Q: The target is a TIGR02444 family protein from Alphaproteobacteria, with this sequence: MAKPEAKAETKADAKPGLWAFSTDIYERQGVADICLALQDKFGLDVNLLLYGCWRGERLSEPEMAAAMELVANWRDEIVRPLRRLRRLLKPGFPPIPENDLQVFRHRVADVELEAERLQQQVLESVGADTLAPNAAAAAANLATYMRVSEVPLNDRTQALVVALLAAVFPEPS

The starting nanobody, numbered sequentially along its chain, is: QVQLVESGGGLVQAGGSLRLSCAASGFNVLARNMYWYRQAPGKEREWVAAIRFGGSTAEYADSVKGRFTISRDNAKNTVYLQMNSLKPEDTAVYYCYVRLRSKYWGQGTQVTVSA

The predicted pose of the binder on its target:
Amino acid sequence: MAKPEAKAETKADAKPGLWAFSTDIYERQGVADICLALQDKFGLDVNLLLYGCWRGERLSEPEMAAAMELVANWRDEIVRPLRRLRRLLKPGFPPIPENDLQVFRHRVADVELEAERLQQQVLESVGADTLAPNAAAAAANLATYMRVSEVPLNDRTQALVVALLAAVFPEPS
Amino acid sequence: QVQLVESGGGLVQAGGSLRLSCAASGFNVLARNMYWYRQAPGKEREWVAAIRFGGSTAEYADSVKGRFTISRDNAKNTVYLQMNSLKPEDTAVYYCYVRLRSKYWGQGTQVTVSA
């Protein structure tokens, strides 16, 4: 089977775009559950978690706070309400016929996903660097994100962050 | 250019199995929620199965739960519908569907289940 064209090798294959990185990571076993636990139980934003893992440089607290502020209104006013609506509709909504309801609910889910993609597009546009994602910067960035967010670093949150980092940066076996 | 191409339909006896494929181009199936619909003669198109962005989370219409499985192969940019224990009531044209900026449907593949 022929290999890809050489032109791809002369371009930046050092760092993927944030959305491509995020979709690859989210596919990995266990990652969605870890991210949902951090989001639903501790109020962290999955997009900012993945952004922290994606940045190849360590972010200062002011840099992380600026990224959080940049996307907060979009998340709070658009993404979160869409998510709530999608979740509200999951068990059904009598007297709306069930198949019609799920078709509608799936349209809401598609818009929610596009809203998340737009949030990542905004994050990618600021503070971008050329350094490849790496475990050390990611660990520092997640710690900084939690600290700025005033989420306690306790046994549970630490276990989730360690699990996330292991999934994002697996050791060779 | 976004395109969805279904294949794998055919004639099968009740109790049989088929696997439908939806080959996608112009976007990454991993990055989107993906859906199967069907339309029986004289009936409105109905949702059958969904697979959510980024994972293997799947949802099914009540009429197919336990018999149908939606999946995807990211390397082939393809979504599948494994249909087991087929019934004559499953006879329909099956469509792959995605919503990007616009709605995109495949051309459909006919599934016919004989008694």
């Amino acid at each position: 089977m022929a290999k890809p064209e050489a032109k791809a090798e002369t371009k930046a294959d050092a760092k993927p775009g944030l959305w491509a990185f995020s979709t690859d990571i989210y596919e990995r076993q266990g990652v969605a559950d870890i991210c949902l636990a951090l989001q639903d139980k501790f109020g962290l934003d999955v997009n900012l978690l993945l952004y922290g893992c994606w940045r190849g440089e360590r972010l200062s607290e002011p840099e992380m706070a600026a990224a959080m502020e940049l996307v907060a209104n979009w998340r709070d006013e658009i993404v979160r309400p869409l998510r709530r609506l999608r979740r509200l509709l999951k068990p059904g909504f009598p007297p709306i016929p069930e198949n019609d309801l799920q078709v509608f609910r799936h349209r809401v889910a598609d818009v929610e996903l596009e809203a998340e993609r737009l949030q990542q597009q905004v994050l990618e546009s600021v503070g971008a660097d050329t350094l490849a994602p790496n475990a050390a910067a990611a660990a520092a960035n997640l710690a900084t994100y939690m600290r700025v967010s005033e989420v306690p670093l306790n046994d549970r949150t630490q276990a989730l962050v360690v699990a996330l980092l292991a999934a994002v940066f697996p050791e060779p076996s | 250019q976004v395109q969805l191409v279904e294949s794998g339909g055919g004639l099968v006896q009740a109790g049989g199995s088929l696997r439908l494929s939806c080959a996608a181009s112009g976007f990454n199936v991993l990055a989107r929620n993906m859906y199967w619909y069907r339309q029986a003669p004289g009936k409105e198109r109905e949702w059958v199965a969904a697979i959510r962005f980024g994972g293997s989370t799947a949802e099914y219409a009540d009429s197919v739960k336990g018999r149908f499985t939606i999946s995807r192969d990211n390397a082939k940019n393809t979504v599948y519908l494994q249909m087991n224990s087929l019934k004559p009531e499953d006879t329909a044209v099956y469509y792959c569907y995605v919503r990007l900026r616009s709605k995109y449907w495949g051309q459909g593949t006919q599934v016919t289940v004989s008694a």

A: All structures and binding outcomes here come from computed models, not from measurements.

Q: The first step is G to D at position 55, in the binder's CDR2. What happens?

A: Predicted affinity holds about level. The glycine has no steady contact, and the aspartate only grazes the target's Y26 and A32. Elsewhere, the binder's A50 settles against target H106 while its L30 loses touch with target T23. The starting design remains the template.

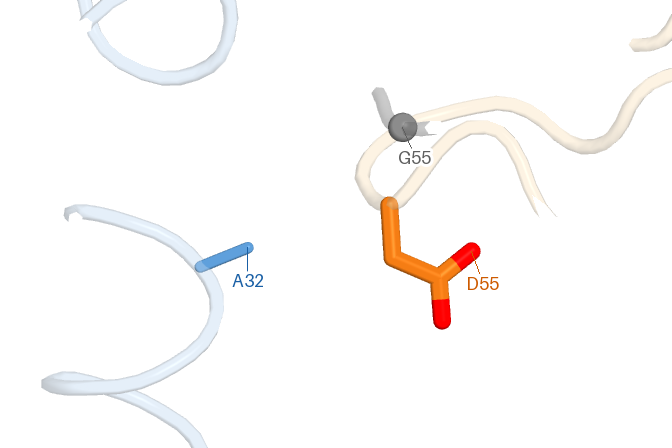
G to D at position 55 near target A32, with the old binder laid onto the new pose, the old side chain gray, the new one orange and the target blue. The close-ups each come from a single predicted structure, whose polar contacts are dashed; some don't hold up in repeat predictions, and the text doesn't count them.

Q: What about Y to W at position 35, in CDR1, with A to G at position 50, in CDR2?

A: Predicted affinity falls, and the variant has no reliable placement. The binder's Y35 lies against target H106 and D110, hydrogen bonding to the backbone of the first and also to the second. Tryptophan is bulkier and lacks the hydroxyl, which may matter, though A50's light touch on H106 is altered too.

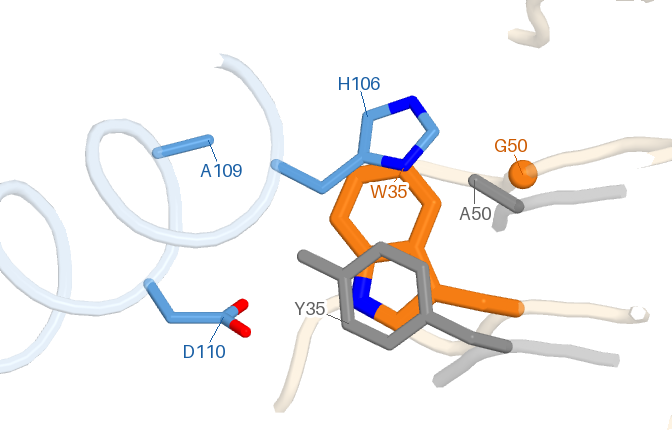
Y to W at position 35 and A to G at position 50, with target H106, A109 and D110.

Q: And G to E at position 54, in CDR2?

A: The mutation lowers predicted affinity and leaves the binding mode uncertain. In the template, G54 makes a backbone-to-backbone hydrogen bond with the target's E27. So close an approach may leave little room for a side chain.

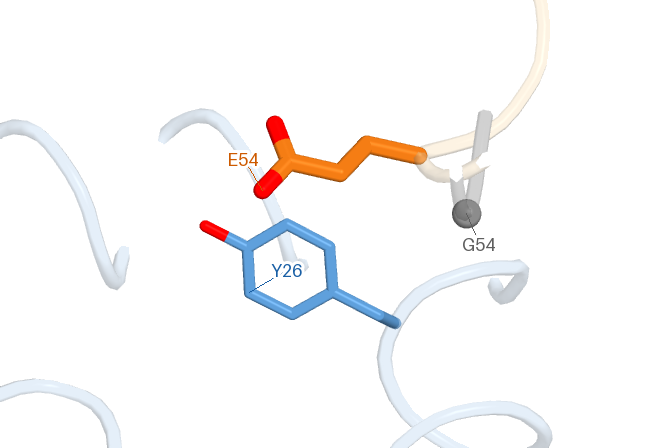
G to E at position 54 near target Y26, with the variant laid onto the template's pose.

Q: Next come R to E at position 52 and F to Y at position 53, both in CDR2. How do they fare?

A: Predicted affinity drops, with no dependable pose. Binder R52 sits near the target's R86, another positive charge, so reversing it looks helpful on paper. But F53 nestles against target W19, T23 and L113, a largely nonpolar patch that may not welcome a hydroxyl. Either mutation could be responsible.

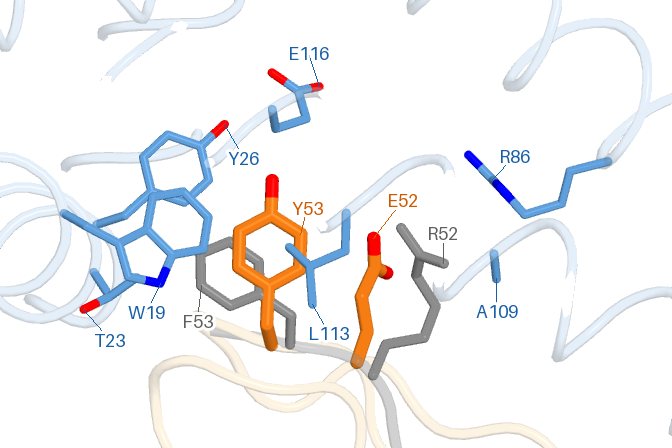
R to E at position 52 and F to Y at position 53, with target residues including W19, T23, R86 and L113.

Q: What follows from A to V at position 31 and R to K at position 32, in CDR1?

A: A fall in predicted affinity, and an unresolved placement. The binder's A31 just brushes target W19, T23 and L113, while R32 forms a salt bridge with target E114, close to the positive R117. Valine adds bulk and lysine keeps the charge with less reach, but their effects cannot be separated.

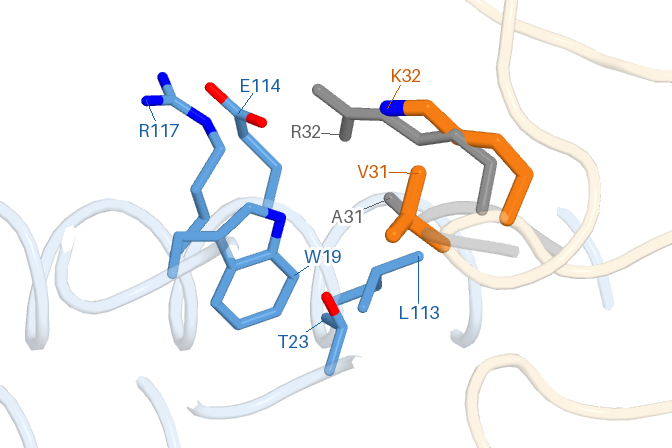
A to V at position 31 and R to K at position 32, with target W19, T23, L113, E114 and R117.

Q: How does E to T at position 59, in CDR2, compare?

A: Its predicted affinity is lower, and the model cannot place it with confidence. Binder E59 forms a salt bridge with the target's R105 and a hydrogen bond with its H106. Threonine, short and neutral, cannot make that bridge, which probably accounts for the loss.

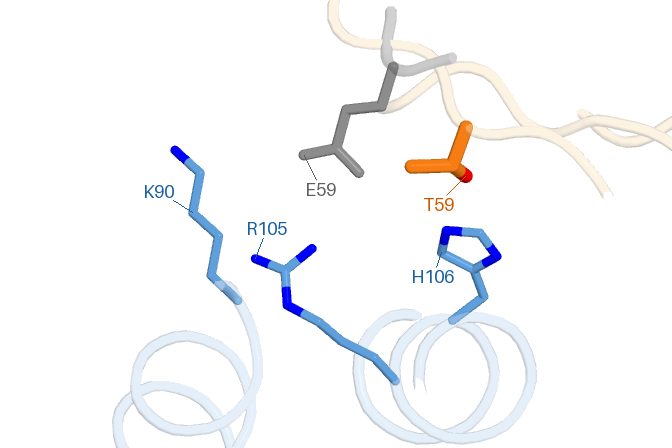
E to T at position 59, with target K90, R105 and H106.

Q: What does N to L at position 33, in CDR1, do?

A: Predicted affinity goes down, with no trustworthy pose. The binder's N33 hydrogen bonds to target D110. Leucine is similar in size, but its side chain cannot hydrogen bond, suggesting that this spot needs some polar character.

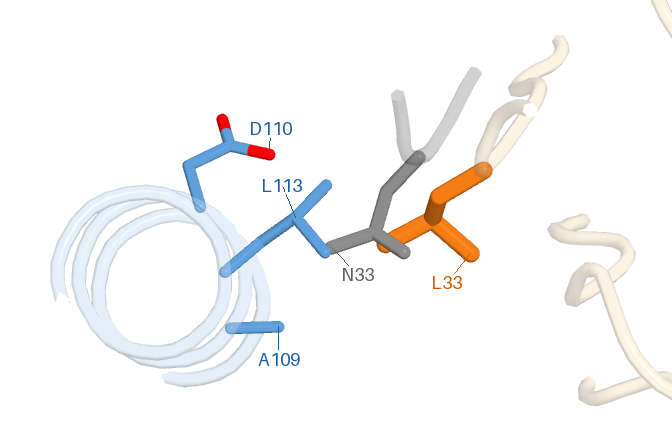
N to L at position 33, with target A109, D110 and L113.

Q: And F to A at position 53?

A: Here predicted affinity falls, and the docking is uncertain. A methyl group cannot cover the target's W19, T23 and L113 as the phenyl ring does, so lost nonpolar contact is the likely cause.

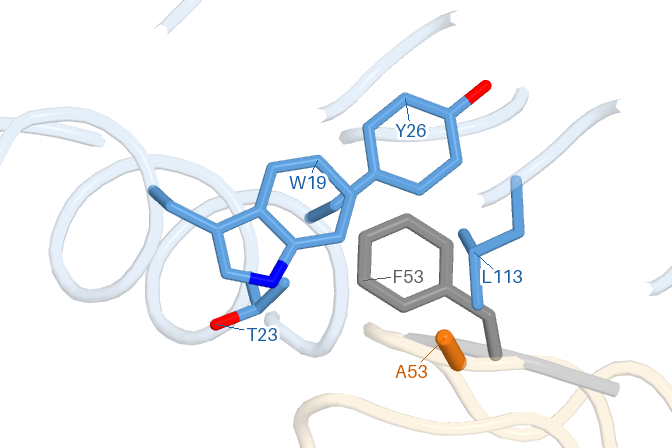
F to A at position 53, with target W19, T23, Y26 and L113.

Q: What comes of Y to N at position 35?

A: The model predicts lower affinity and settles on no clear pose. Asparagine can hydrogen bond, but it lacks tyrosine's length and ring. Polarity alone seems insufficient against the target's H106 and D110.

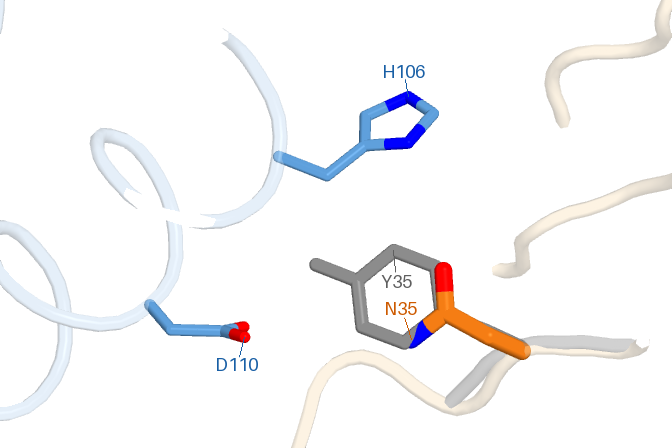
Y to N at position 35 near target H106 and D110, with the variant laid onto the template's pose.

Q: Suppose Y to R at position 35 is paired with F to Y at position 53?

A: Predicted affinity declines, and the placement is doubtful. Arginine could in principle pair with target D110, but it gives up the ring lying against H106. The binder also gains a hydroxyl where F53 meets target W19 and L113, so neither mutation can take the blame alone.

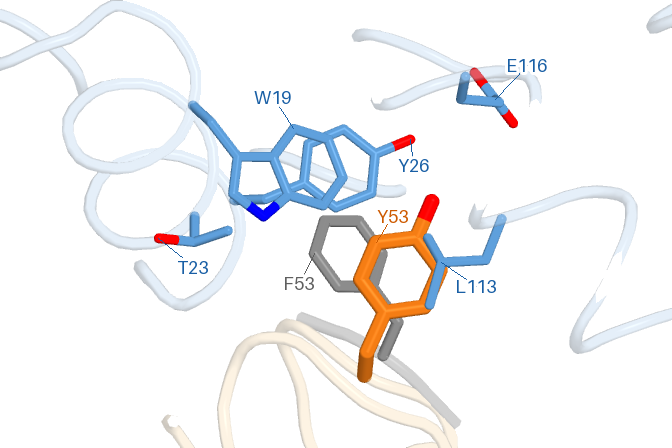
F to Y at position 53 near target W19, T23, Y26 and L113, with the variant laid onto the template's pose.

Q: What about L to K at position 30, in CDR1, with E to W at position 59?

A: The pair lowers predicted affinity and yields no reliable pose. Binder L30 rests against the target's T23 and E27, where a lysine seems chemically reasonable. Tryptophan, however, removes the salt bridge to target R105. The earlier threonine result makes position 59 the likelier culprit, without proving it.

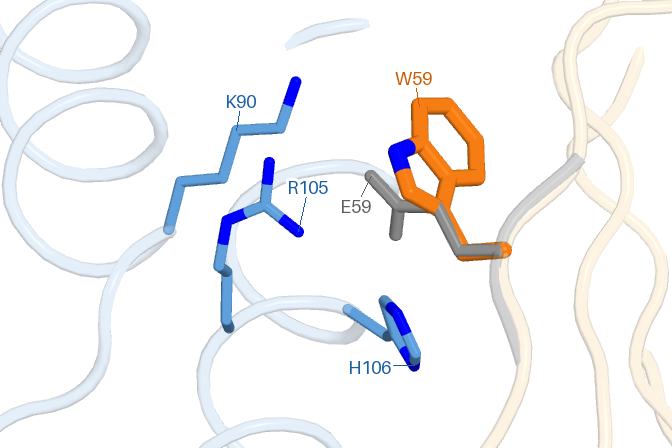
E to W at position 59 near target K90, R105 and H106, with the variant laid onto the template's pose.

Q: And Y to T at position 35 with R to H at position 99, in CDR3?

A: Predicted affinity falls, leaving the binding mode unclear. Histidine should ease the repulsion between binder R99 and target R107. Threonine, though, is probably too short to reproduce tyrosine's bonds to target H106 and D110, and that may outweigh any relief.

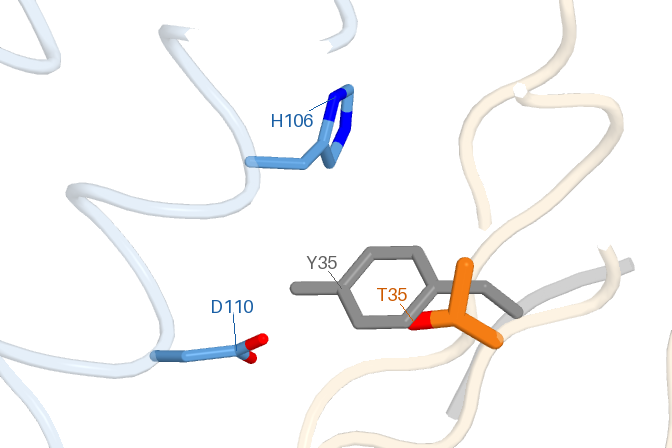
Y to T at position 35, with target H106 and D110.

Q: How does Y to R at position 35 fare alongside G to A at position 54?

A: Predicted affinity is down, with no convincing placement. The binder loses its ring against target H106 and adds a methyl where its backbone meets target E27. Other single mutations at both positions also lower predicted affinity, so both may contribute.

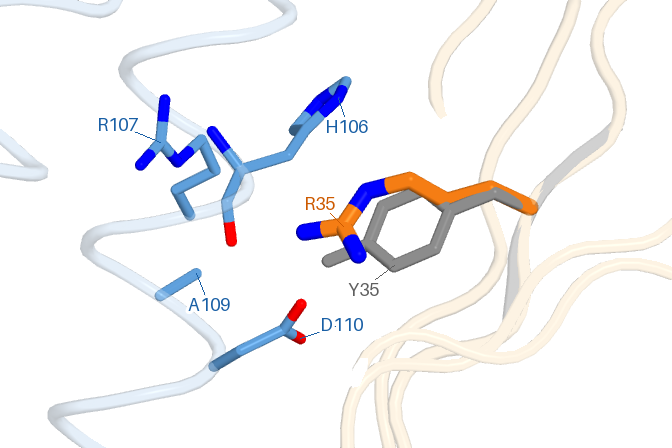
Y to R at position 35 near target H106, R107, A109 and D110, with the variant laid onto the template's pose.

Q: What happens with G to Y at position 54?

A: It reduces predicted affinity, and the pose is unsettled. Acidic and aromatic replacements now both fare worse on their own, which suggests that the backbone contact with target E27 relies on glycine's smallness or flexibility.

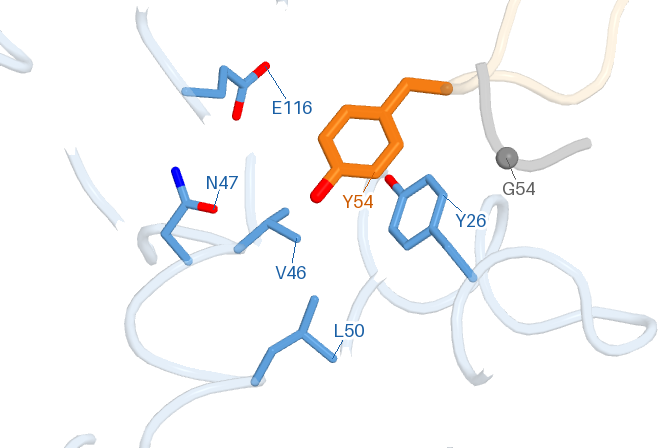
G to Y at position 54 near target Y26, V46, N47, L50 and E116, with the variant laid onto the template's pose.

Q: And L to R at position 30?

A: Predicted affinity rises. Leucine only leans on the target's T23 and E27. Arginine keeps the T23 contact, lies along D24 and forms a salt bridge with it, so a long, positive side chain appears to suit this acidic stretch of helix. The like-charge approach of binder R99 to target R107 also disappears. This variant becomes the template.

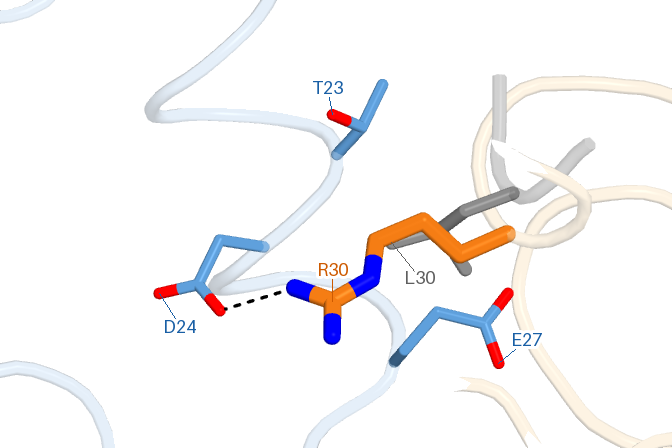
L to R at position 30, with target T23, D24 and E27.

Q: On that template, what do Y to W at position 35 and R to H at position 52 give?

A: Predicted affinity falls sharply, and no dependable pose emerges. Histidine should soften the repulsion from target R86, but tyrosine's hydroxyl is gone from beside target H106 and D110. Every variant lacking Y35 has fared worse, which points to that position, although the histidine may share the blame.

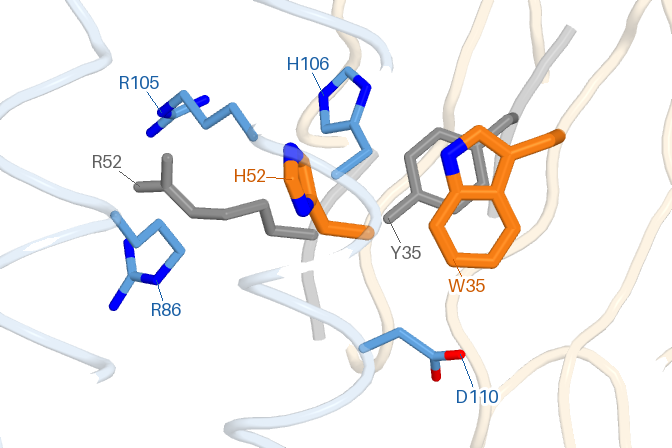
Y to W at position 35 and R to H at position 52, with target R86, R105, H106 and D110.

Q: What about N to H at position 33 with R to F at position 52?

A: Together they raise predicted affinity. Binder H33 trades asparagine's bond to target D110 for one to the backbone of A109, and its ring rests against A109, D110 and L113. F52 removes the like charge near target R86 and lies against H106. Elsewhere, binder R101 replaces R32 as the positive neighbor of target R117. Added ring contact and reduced repulsion plausibly help, but neither mutation is tested alone. Both join the template.

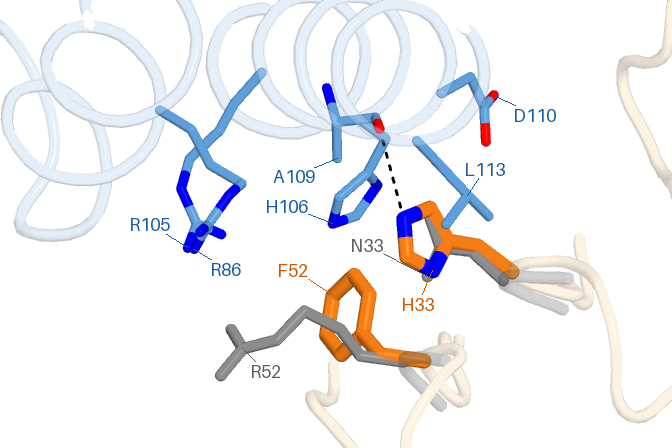
N to H at position 33 and R to F at position 52, with target R86, H106, A109, D110 and L113.

Q: And N to T at position 28 with A to E at position 31, in CDR1?

A: Predicted affinity drops steeply, and the placement becomes unreliable. Binder N28 has no steady target contact, whereas A31 now sits snugly against target T23. A larger, charged glutamate may fit poorly there, though threonine could also disturb the loop. The template is unchanged.

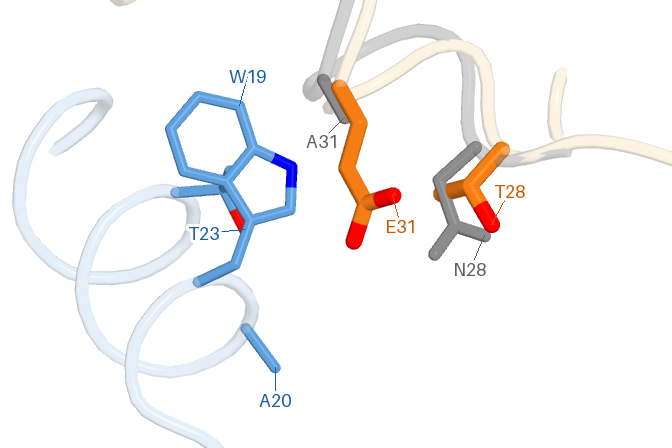
N to T at position 28 and A to E at position 31, with target W19, A20 and T23.

Q: Which design comes out best overall?

A: The one carrying L to R at position 30, N to H at position 33 and R to F at position 52. Its predicted affinity is far above the starting design's, with moderate confidence in the modelled interface. Its sequence is: QVQLVESGGGLVQAGGSLRLSCAASGFNVRARHMYWYRQAPGKEREWVAAIFFGGSTAEYADSVKGRFTISRDNAKNTVYLQMNSLKPEDTAVYYCYVRLRSKYWGQGTQVTVSA

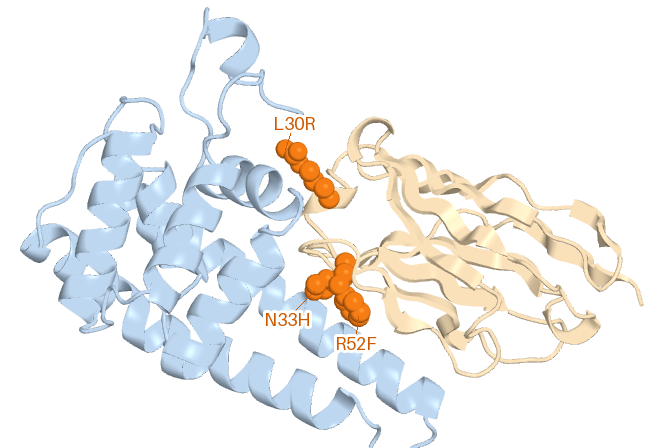
The whole final complex, with the target pale blue, the binder pale orange and the side chains that differ from the start as orange spheres.

Q: What does this target want from a binder?

A: The predictions favor rings against its helices, flanked by complementary charges. On the binder, that means tyrosine at 35 bonding to target H106 and D110, and phenylalanine at 53 covering target W19, T23, Y26 and L113. Histidine at 33 and phenylalanine at 52 are favored as a pair, extending the contact across target A109 and H106.

For charges, the best model has binder R30 bridging to target D24 and E27, R32 to target E114, and E59 to target R105. The framework contributes too, though it goes untested: Y37 meets target V103, W47 meets N99, Q102 and H106, and N74 bonds to E27.

The predictions argue against replacing the binder's Y35, shrinking F53, removing the negative charge at 59, putting leucine at 33 or adding a side chain at 54. Less certainly, since the evidence comes from paired mutations, they also favor keeping position 31 small.